User: How can a nanobody grip a mostly helical surface where aromatic and aliphatic side chains lie among acids and bases? It has to cover the greasy parts without leaving polar groups buried and unpaired. The target is a TIGR04540 family protein from Bacilli, possibly just one domain of it.

Target: MDFRRFYRTQRELGTAINEIIDAYWAEQLNDQQLSEKVKSIYKWNQEKLMKEQDFTTVIRQMCGKRRLKIVKDVLNNTEKA

Starting nanobody: QVQLVESGGGSVQAGGSLRLSCAASGSTSDVFTYGWFRQAPGKEREGVAALRTKTGRTYYANSVKGRFTVSLDNAKNTVYLQMNSLKPEDTALYYCAAALSFSLGVLRESAYDYWGQGTQVTVSA

Computed backbone of the complex, before any changes:
């Protein structure tokens, strides 16, 4: 599916994150594609995604801990890759 | 919190096969990736193969593609490395490793948190 860089609402953003992670789990995205899409989401949607160094309440509720762990791993491991 | 014990090493003639096992114990549900590494005498340790536990996706060094297969038995928490068409260049101490986090560098040592003691593989001409 086509993934945008910018999303207008936190709910649209949460849906997009879920689609990215679920596509990765379904092997429709490879490791490089996962990393690129998560970094793009972070770059273009920071204020909807993050509040005070944590995910927003809407994002946490929509995506859940397992998906958001992968998001954190990608963002934290940029320098190691 | 993850312990890894390799077994199955030994001596074999070129063209032969061996299967290595890595028994994982402890907090194995937290493992994101298992990897196999090897170190020949006088050489740097290098990544050989890796497996993502959730998806089953596998990764191989170019030198072993088509000859080696990594697999996981979740019920036994055991990772396997099937090595076919072995060459003298495959002679090395083979290590199992476990990573708790995603990273792109799946065949890099720095991606892994826990390591086994290794099992020796020797391939004679």
């Amino acid at each position: 599916m086509d993934f945008r860089r910018f999303y207008r609402t936190q709910r649209e953003l949460g849906t997009a994150i879920n689609e990215i992670i679920d596509a990765y789990w379904a092997e429709q995205l490879n490791d490089q594609q996962l990393s690129e899409k998560v970094k793009s989401i972070y770059k273009w949607n920071q204020e909807k995604l993050m509040k005070e160094q944590d995910f927003t309440t809407v994002i946490r509720q929509m995506c859940g801990k397992r998906r958001l762990k992968i998001v954190k791993d990608v963002l934290n491991n940029t320098e190691k890759a | 919190q993850v312990q890894l014990v390799e077994s199955g090493g030994g001596s074999v003639q070129a063209g032969g096969s061996l299967r290595l096992s890595c028994a994982a114990s402890g907090s194995t549900s937290d493992v994101f990736t298992y990897g196999w590494f090897r170190q020949a005498p006088g050489k740097e340790r290098e990544g050989v193969a890796a497996l993502r536990t959730k998806t089953g996706r596998t990764y191989y060094a170019n030198s072993v593609k088509g000859r080696f297969t990594v697999s996981l038995d979740n019920a036994k928490n055991t990772v396997y490395l099937q090595m076919n068409s072995l060459k003298p260049e495959d002679t090395a101490l083979y290590y199992c490793a476990a990573a708790l986090s995603f990273s792109l560098g799946v065949l890099r040592e720095s991606a892994y948190d826990y390591w086994g003691q290794g099992t020796q593989v020797t391939v004679s001409a």

Advisor: The site mixes the target's Y24, W25, L34, I70 and V74 with charged residues such as D31, R66, K69 and D73. Every structure and outcome here is computed by structure prediction, with nothing measured at the bench. Numbering is sequential along each chain, without an antibody scheme. Mutations are always in the nanobody, and each variant is compared with the parent, the best design so far.

User: F32 in CDR1 rests against the target's I70. What does F32L do?

Advisor: It underperforms in silico. Leucine only grazes target D73, and the binder's Y59 stops packing on target D31, although its F102 gains target Y24. The smaller side chain probably cannot reach I70 as the ring does.

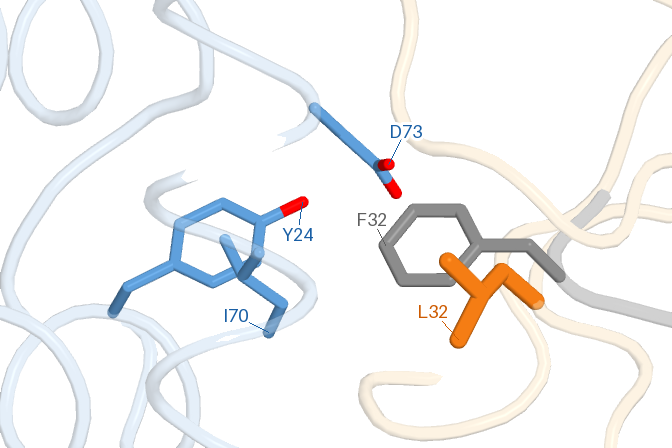
F32L near target Y24, I70 and D73, with the old side chain gray, the new one orange and target residues blue. Dashes in these pictures mark polar contacts in a single prediction; only those that persist from model to model count as bonds in the text.

User: What about K54R with L104G? K54 in CDR2 lies on target W25, near the like-charged R66, and L104 in CDR3 touches target D31, Q32 and S35.

Advisor: The pair underperforms in silico. Arginine keeps lysine's neighbors, while glycine makes no steady contact. Losing leucine's packing is the likely cost, though this variant cannot separate the mutations.

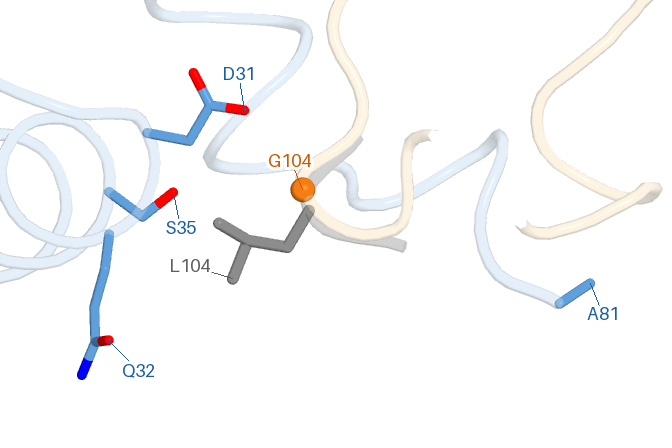
L104G with target D31, Q32, S35 and A81.

User: L100 in CDR3 hydrogen-bonds to target K69 through the backbone. How does L100Q fare?

Advisor: In silico, it underperforms. The backbone bond survives, but the binder's Y59 no longer packs on target D31. Leucine may help shape the loop; the contacts at this position offer no explanation.

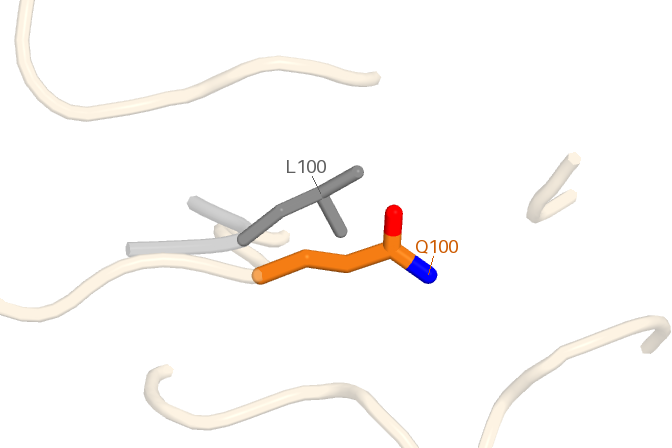
L100Q, with no target residue close enough to draw.

User: Suppose L100Q comes with Y59R. Y59 in CDR2 both packs on and hydrogen-bonds to target D31.

Advisor: That variant also underperforms in silico. Q100 keeps the backbone bond to target K69, but R59 finds no lasting partner, despite the acid nearby. Since L100Q is unfavorable alone, arginine's share is uncertain.

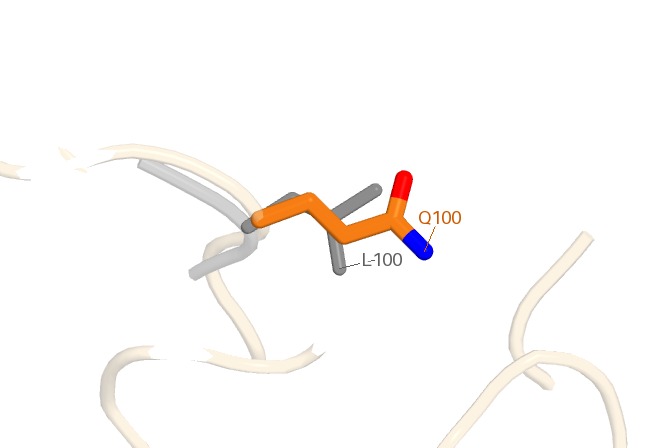
L100Q in the variant with Y59R, with no target residue near enough to show.

User: T55 in CDR2 sits against target W25 and E27. And T55W?

Advisor: Tryptophan underperforms threonine in silico. It packs on target Y24 and W25, and the binder's R57 gains target E27 and Y24, including a hydrogen bond to the Y24 backbone. But position 55 leaves E27 and the binder's K54 leaves W25, so the bulky ring seems to displace useful packing.

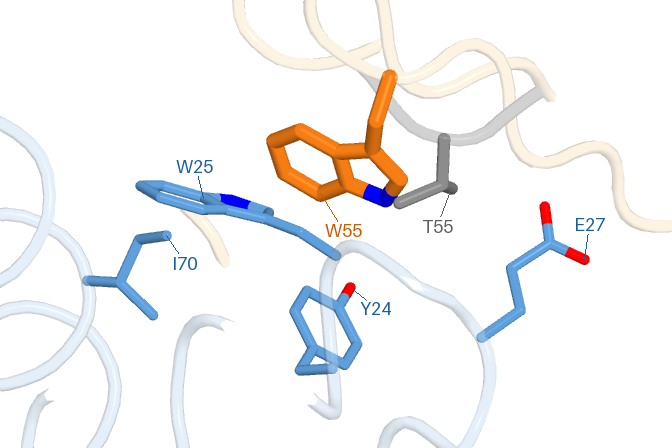
T55W with target Y24, W25, E27 and I70.

User: Next is S103R with L104I in CDR3. Serine brushes target N77, and leucine lies on target D31, Q32 and S35.

Advisor: Together they underperform in silico. Arginine still just brushes N77, and isoleucine only skims leucine's partners and N77. Branching nearer the backbone may spoil the fit, though neither mutation is isolated.

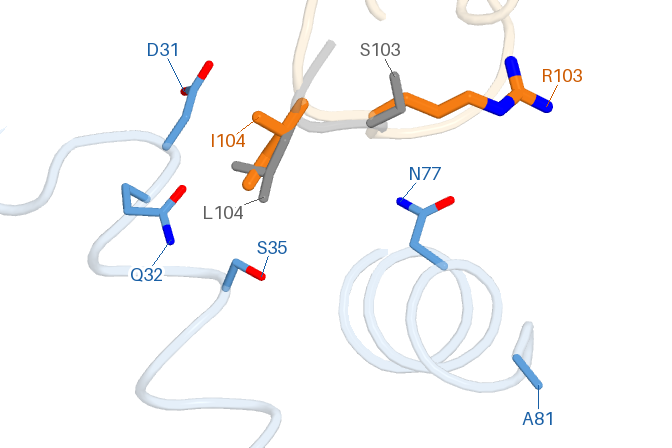
L104I and S103R with target D31, Q32, S35, N77 and A81.

User: F102 in CDR3 packs on target D31, L34, D73 and V74, with backbone hydrogen bonds to D73 and N77. What happens with F102Y?

Advisor: It underperforms by a wide margin in silico, and the complex can no longer be modelled with confidence. The added hydroxyl plausibly has neither room nor a partner beside L34 and V74.

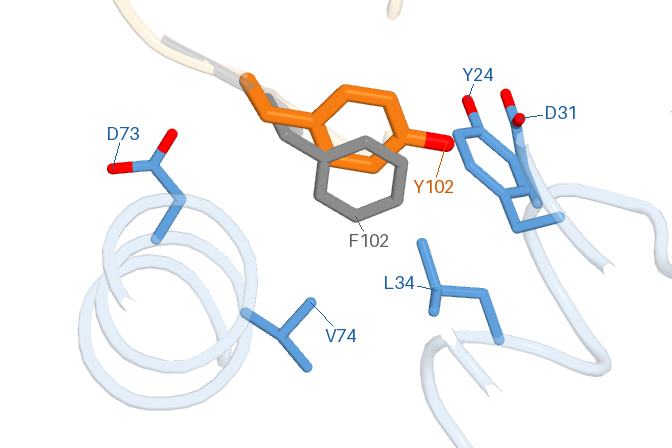
F102Y laid onto the parent's pose, with target Y24, D31, L34, D73 and V74.

User: And K54R alone, replacing the lysine on target W25 near R66?

Advisor: This variant outperforms the parent in silico and takes its place. Arginine stays on W25, still close to R66, and the binder's S101 now packs on target D73. The flat guanidinium group may suit the indole ring better. The result also points to L104G as the liability in the earlier pair.

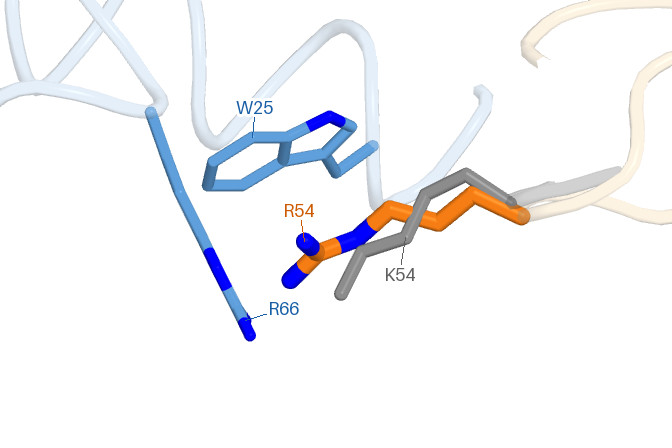
K54R with target W25 and R66.

User: What of T55Y with R108W? T55 touches target W25 and E27. R108 in CDR3 initially hydrogen-bonds to the backbone of target K80 and A81, but has no steady contact in this parent.

Advisor: The combination underperforms badly in silico. W108 packs on A81, while Y55 keeps W25 and loses E27. The binder's R57 again picks up target Y24 and E27. The resemblance to T55W suggests that large rings fit poorly at 55, but R108W may contribute.

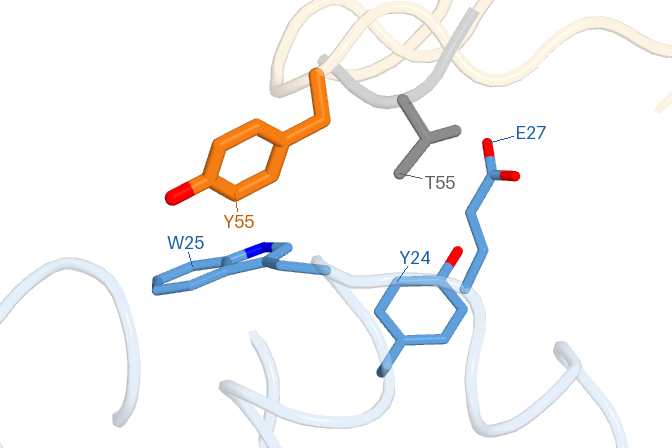
T55Y with target Y24, W25 and E27.

User: Consider S103T with S110F, both in CDR3. S103 grazes target N77, and S110 has no regular partner.

Advisor: In silico they underperform severely, leaving no reliable binding pose. A branched residue at 103 or an exposed ring at 110 could disturb the loop, but there are no contacts to decide between them.

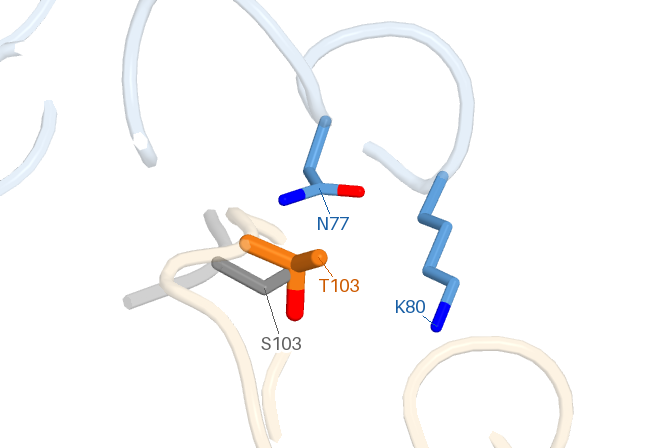
S103T with target N77 and K80.

User: How about S103H with R108S? Again, S103 hardly reaches target N77, and R108 holds nothing steadily.

Advisor: This pair outperforms the parent in silico, and both mutations carry forward. Histidine packs on N77, while S108 stays free of the target. The imidazole may offer the amide a broader surface, though removing arginine could matter too.

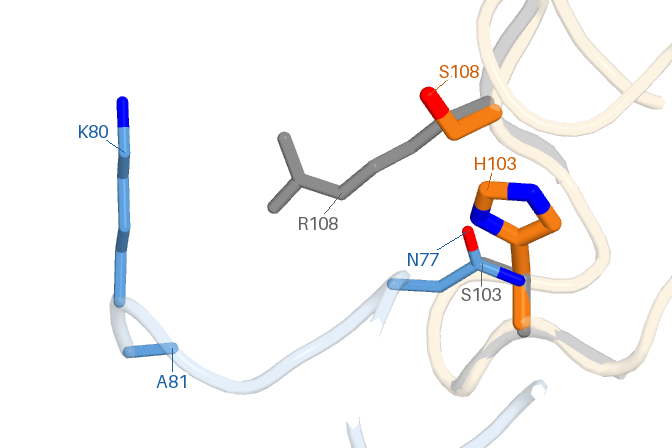
S103H and R108S with target N77, K80 and A81.

User: S101 in CDR3 packs on target D73. What does S101R give?

Advisor: It underperforms in silico. Arginine packs on D73 without forming a salt bridge, and the binder's F102 gains target Y24. The long cation may be awkward near target K69, but the contacts leave the cause open.

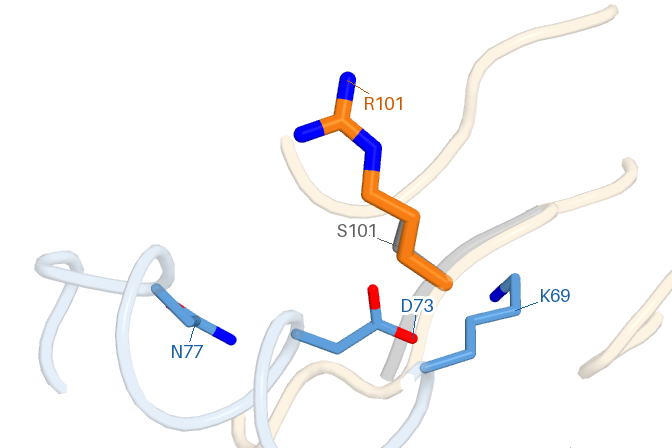
S101R with target K69, D73 and N77.

User: F102 still packs on target D31, L34, D73 and V74, with a backbone bond to D73. What about F102Q?

Advisor: Glutamine underperforms heavily in silico, and no trustworthy pose emerges. A flexible amide is presumably a poor substitute for a nonpolar ring against L34 and V74.

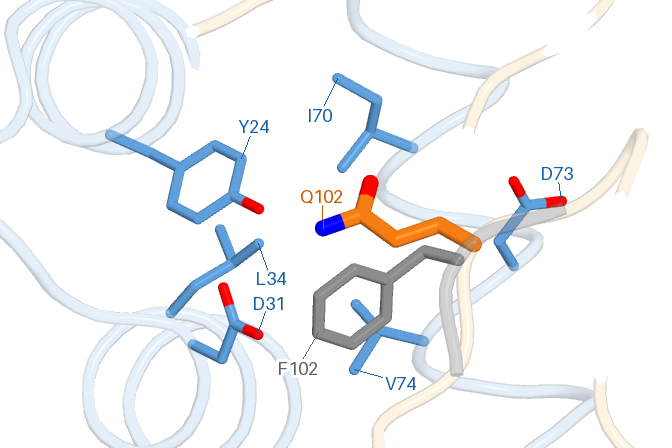
F102Q laid onto the parent's pose, with target Y24, D31, L34, I70, D73 and V74.

User: And F102Y in this parent, with those same phenylalanine contacts?

Advisor: Once more it underperforms greatly in silico, with the pose unresolved. Both replacements add polarity, which suggests that this spot needs a purely hydrocarbon side chain.

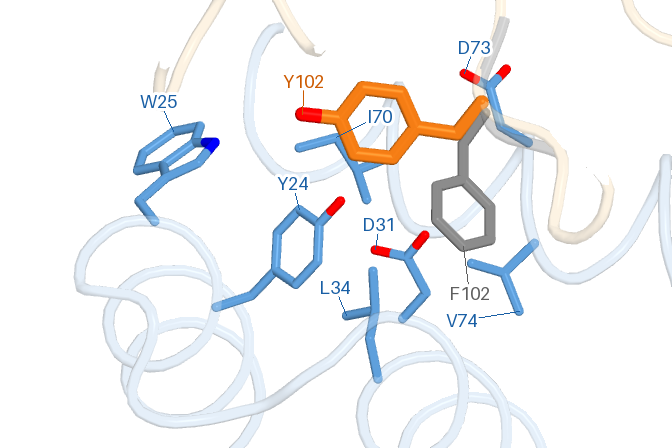
F102Y laid onto the parent's pose, with target Y24, W25, D31, L34, I70, D73 and V74.

User: Back in CDR1, where F32 rests on target I70, how does F32Y do?

Advisor: It underperforms sharply in silico. Tyrosine packs on target K69 and I70, and the binder's F102 gains target Y24. However, the binder's Y59 and S101 lose their packing on target D31 and D73, respectively. As with leucine, changing the side chain here appears to shift how the nanobody sits.

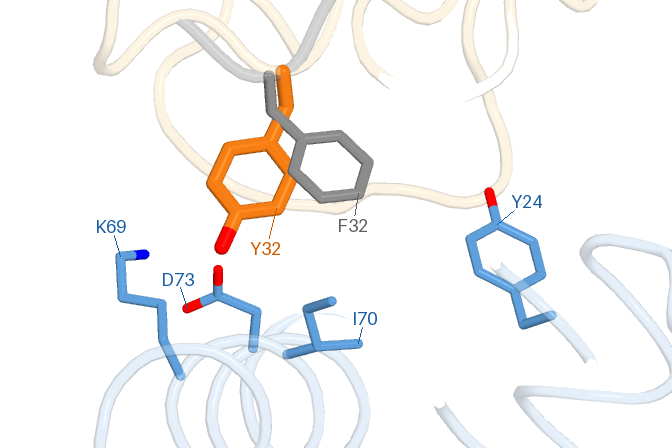
F32Y with target Y24, K69, I70 and D73.

User: What about R57K with G105E? R57 in CDR2 brushes target N30, and G105 in CDR3 has no steady contact.

Advisor: The variant outperforms the parent in silico and replaces it. Lysine lightly touches target E27 and N30, E105 has no persistent partner, and the binder's L104 loses target S35. These contacts do not explain the gain, and neither mutation can be credited alone.

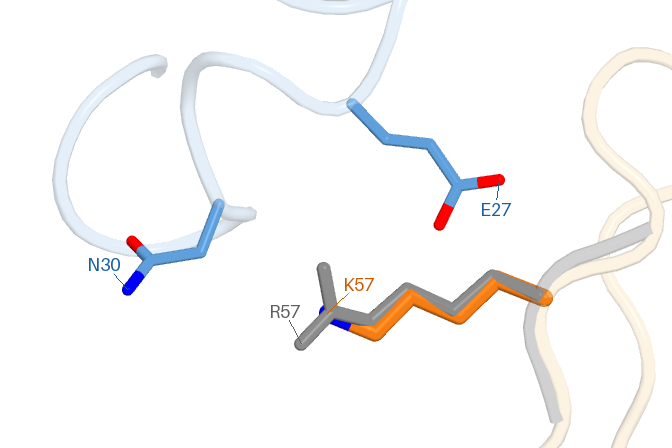
R57K with target E27 and N30.

User: Which design comes out best overall?

Advisor: The one carrying K54R, R57K, S103H, G105E and R108S. It far outperforms the starting nanobody in silico, and its interface is confidently predicted.

Final nanobody: QVQLVESGGGSVQAGGSLRLSCAASGSTSDVFTYGWFRQAPGKEREGVAALRTRTGKTYYANSVKGRFTVSLDNAKNTVYLQMNSLKPEDTALYYCAAALSFHLEVLSESAYDYWGQGTQVTVSA

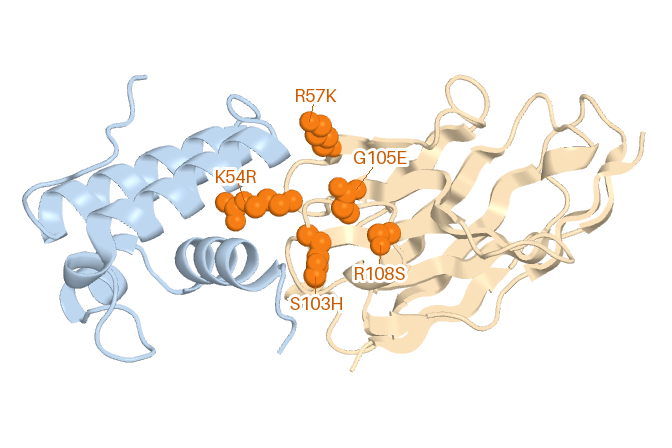
The final complex, with the target pale blue, the binder pale orange and side chains that differ from the start as orange spheres.

User: So what does this target want from a binder?

Advisor: The predictions favor phenylalanine at binder position 102, covering target D31, L34, D73 and V74, and another at 32, on target I70. Target D31 is a hub: it forms a salt bridge with the binder's R52, which is never varied, hydrogen-bonds to its Y59 and packs against its L104. Along the target's K69 and D73, the binder's L100 and F102 supply backbone hydrogen bonds, with a small serine at 101 between them.

At target W25, the predictions prefer arginine at binder position 54 and compact threonine at 55. Histidine at 103 belongs to a favorable pair, although its packing on target N77 is not a steady feature of the final design.

They disfavor polar groups at 102, leucine or tyrosine at 32, large rings at 55, glutamine at 100, arginine at 101 and, probably, replacing leucine at 104. Extra contacts elsewhere do not guarantee better predicted binding, especially when existing packing is lost.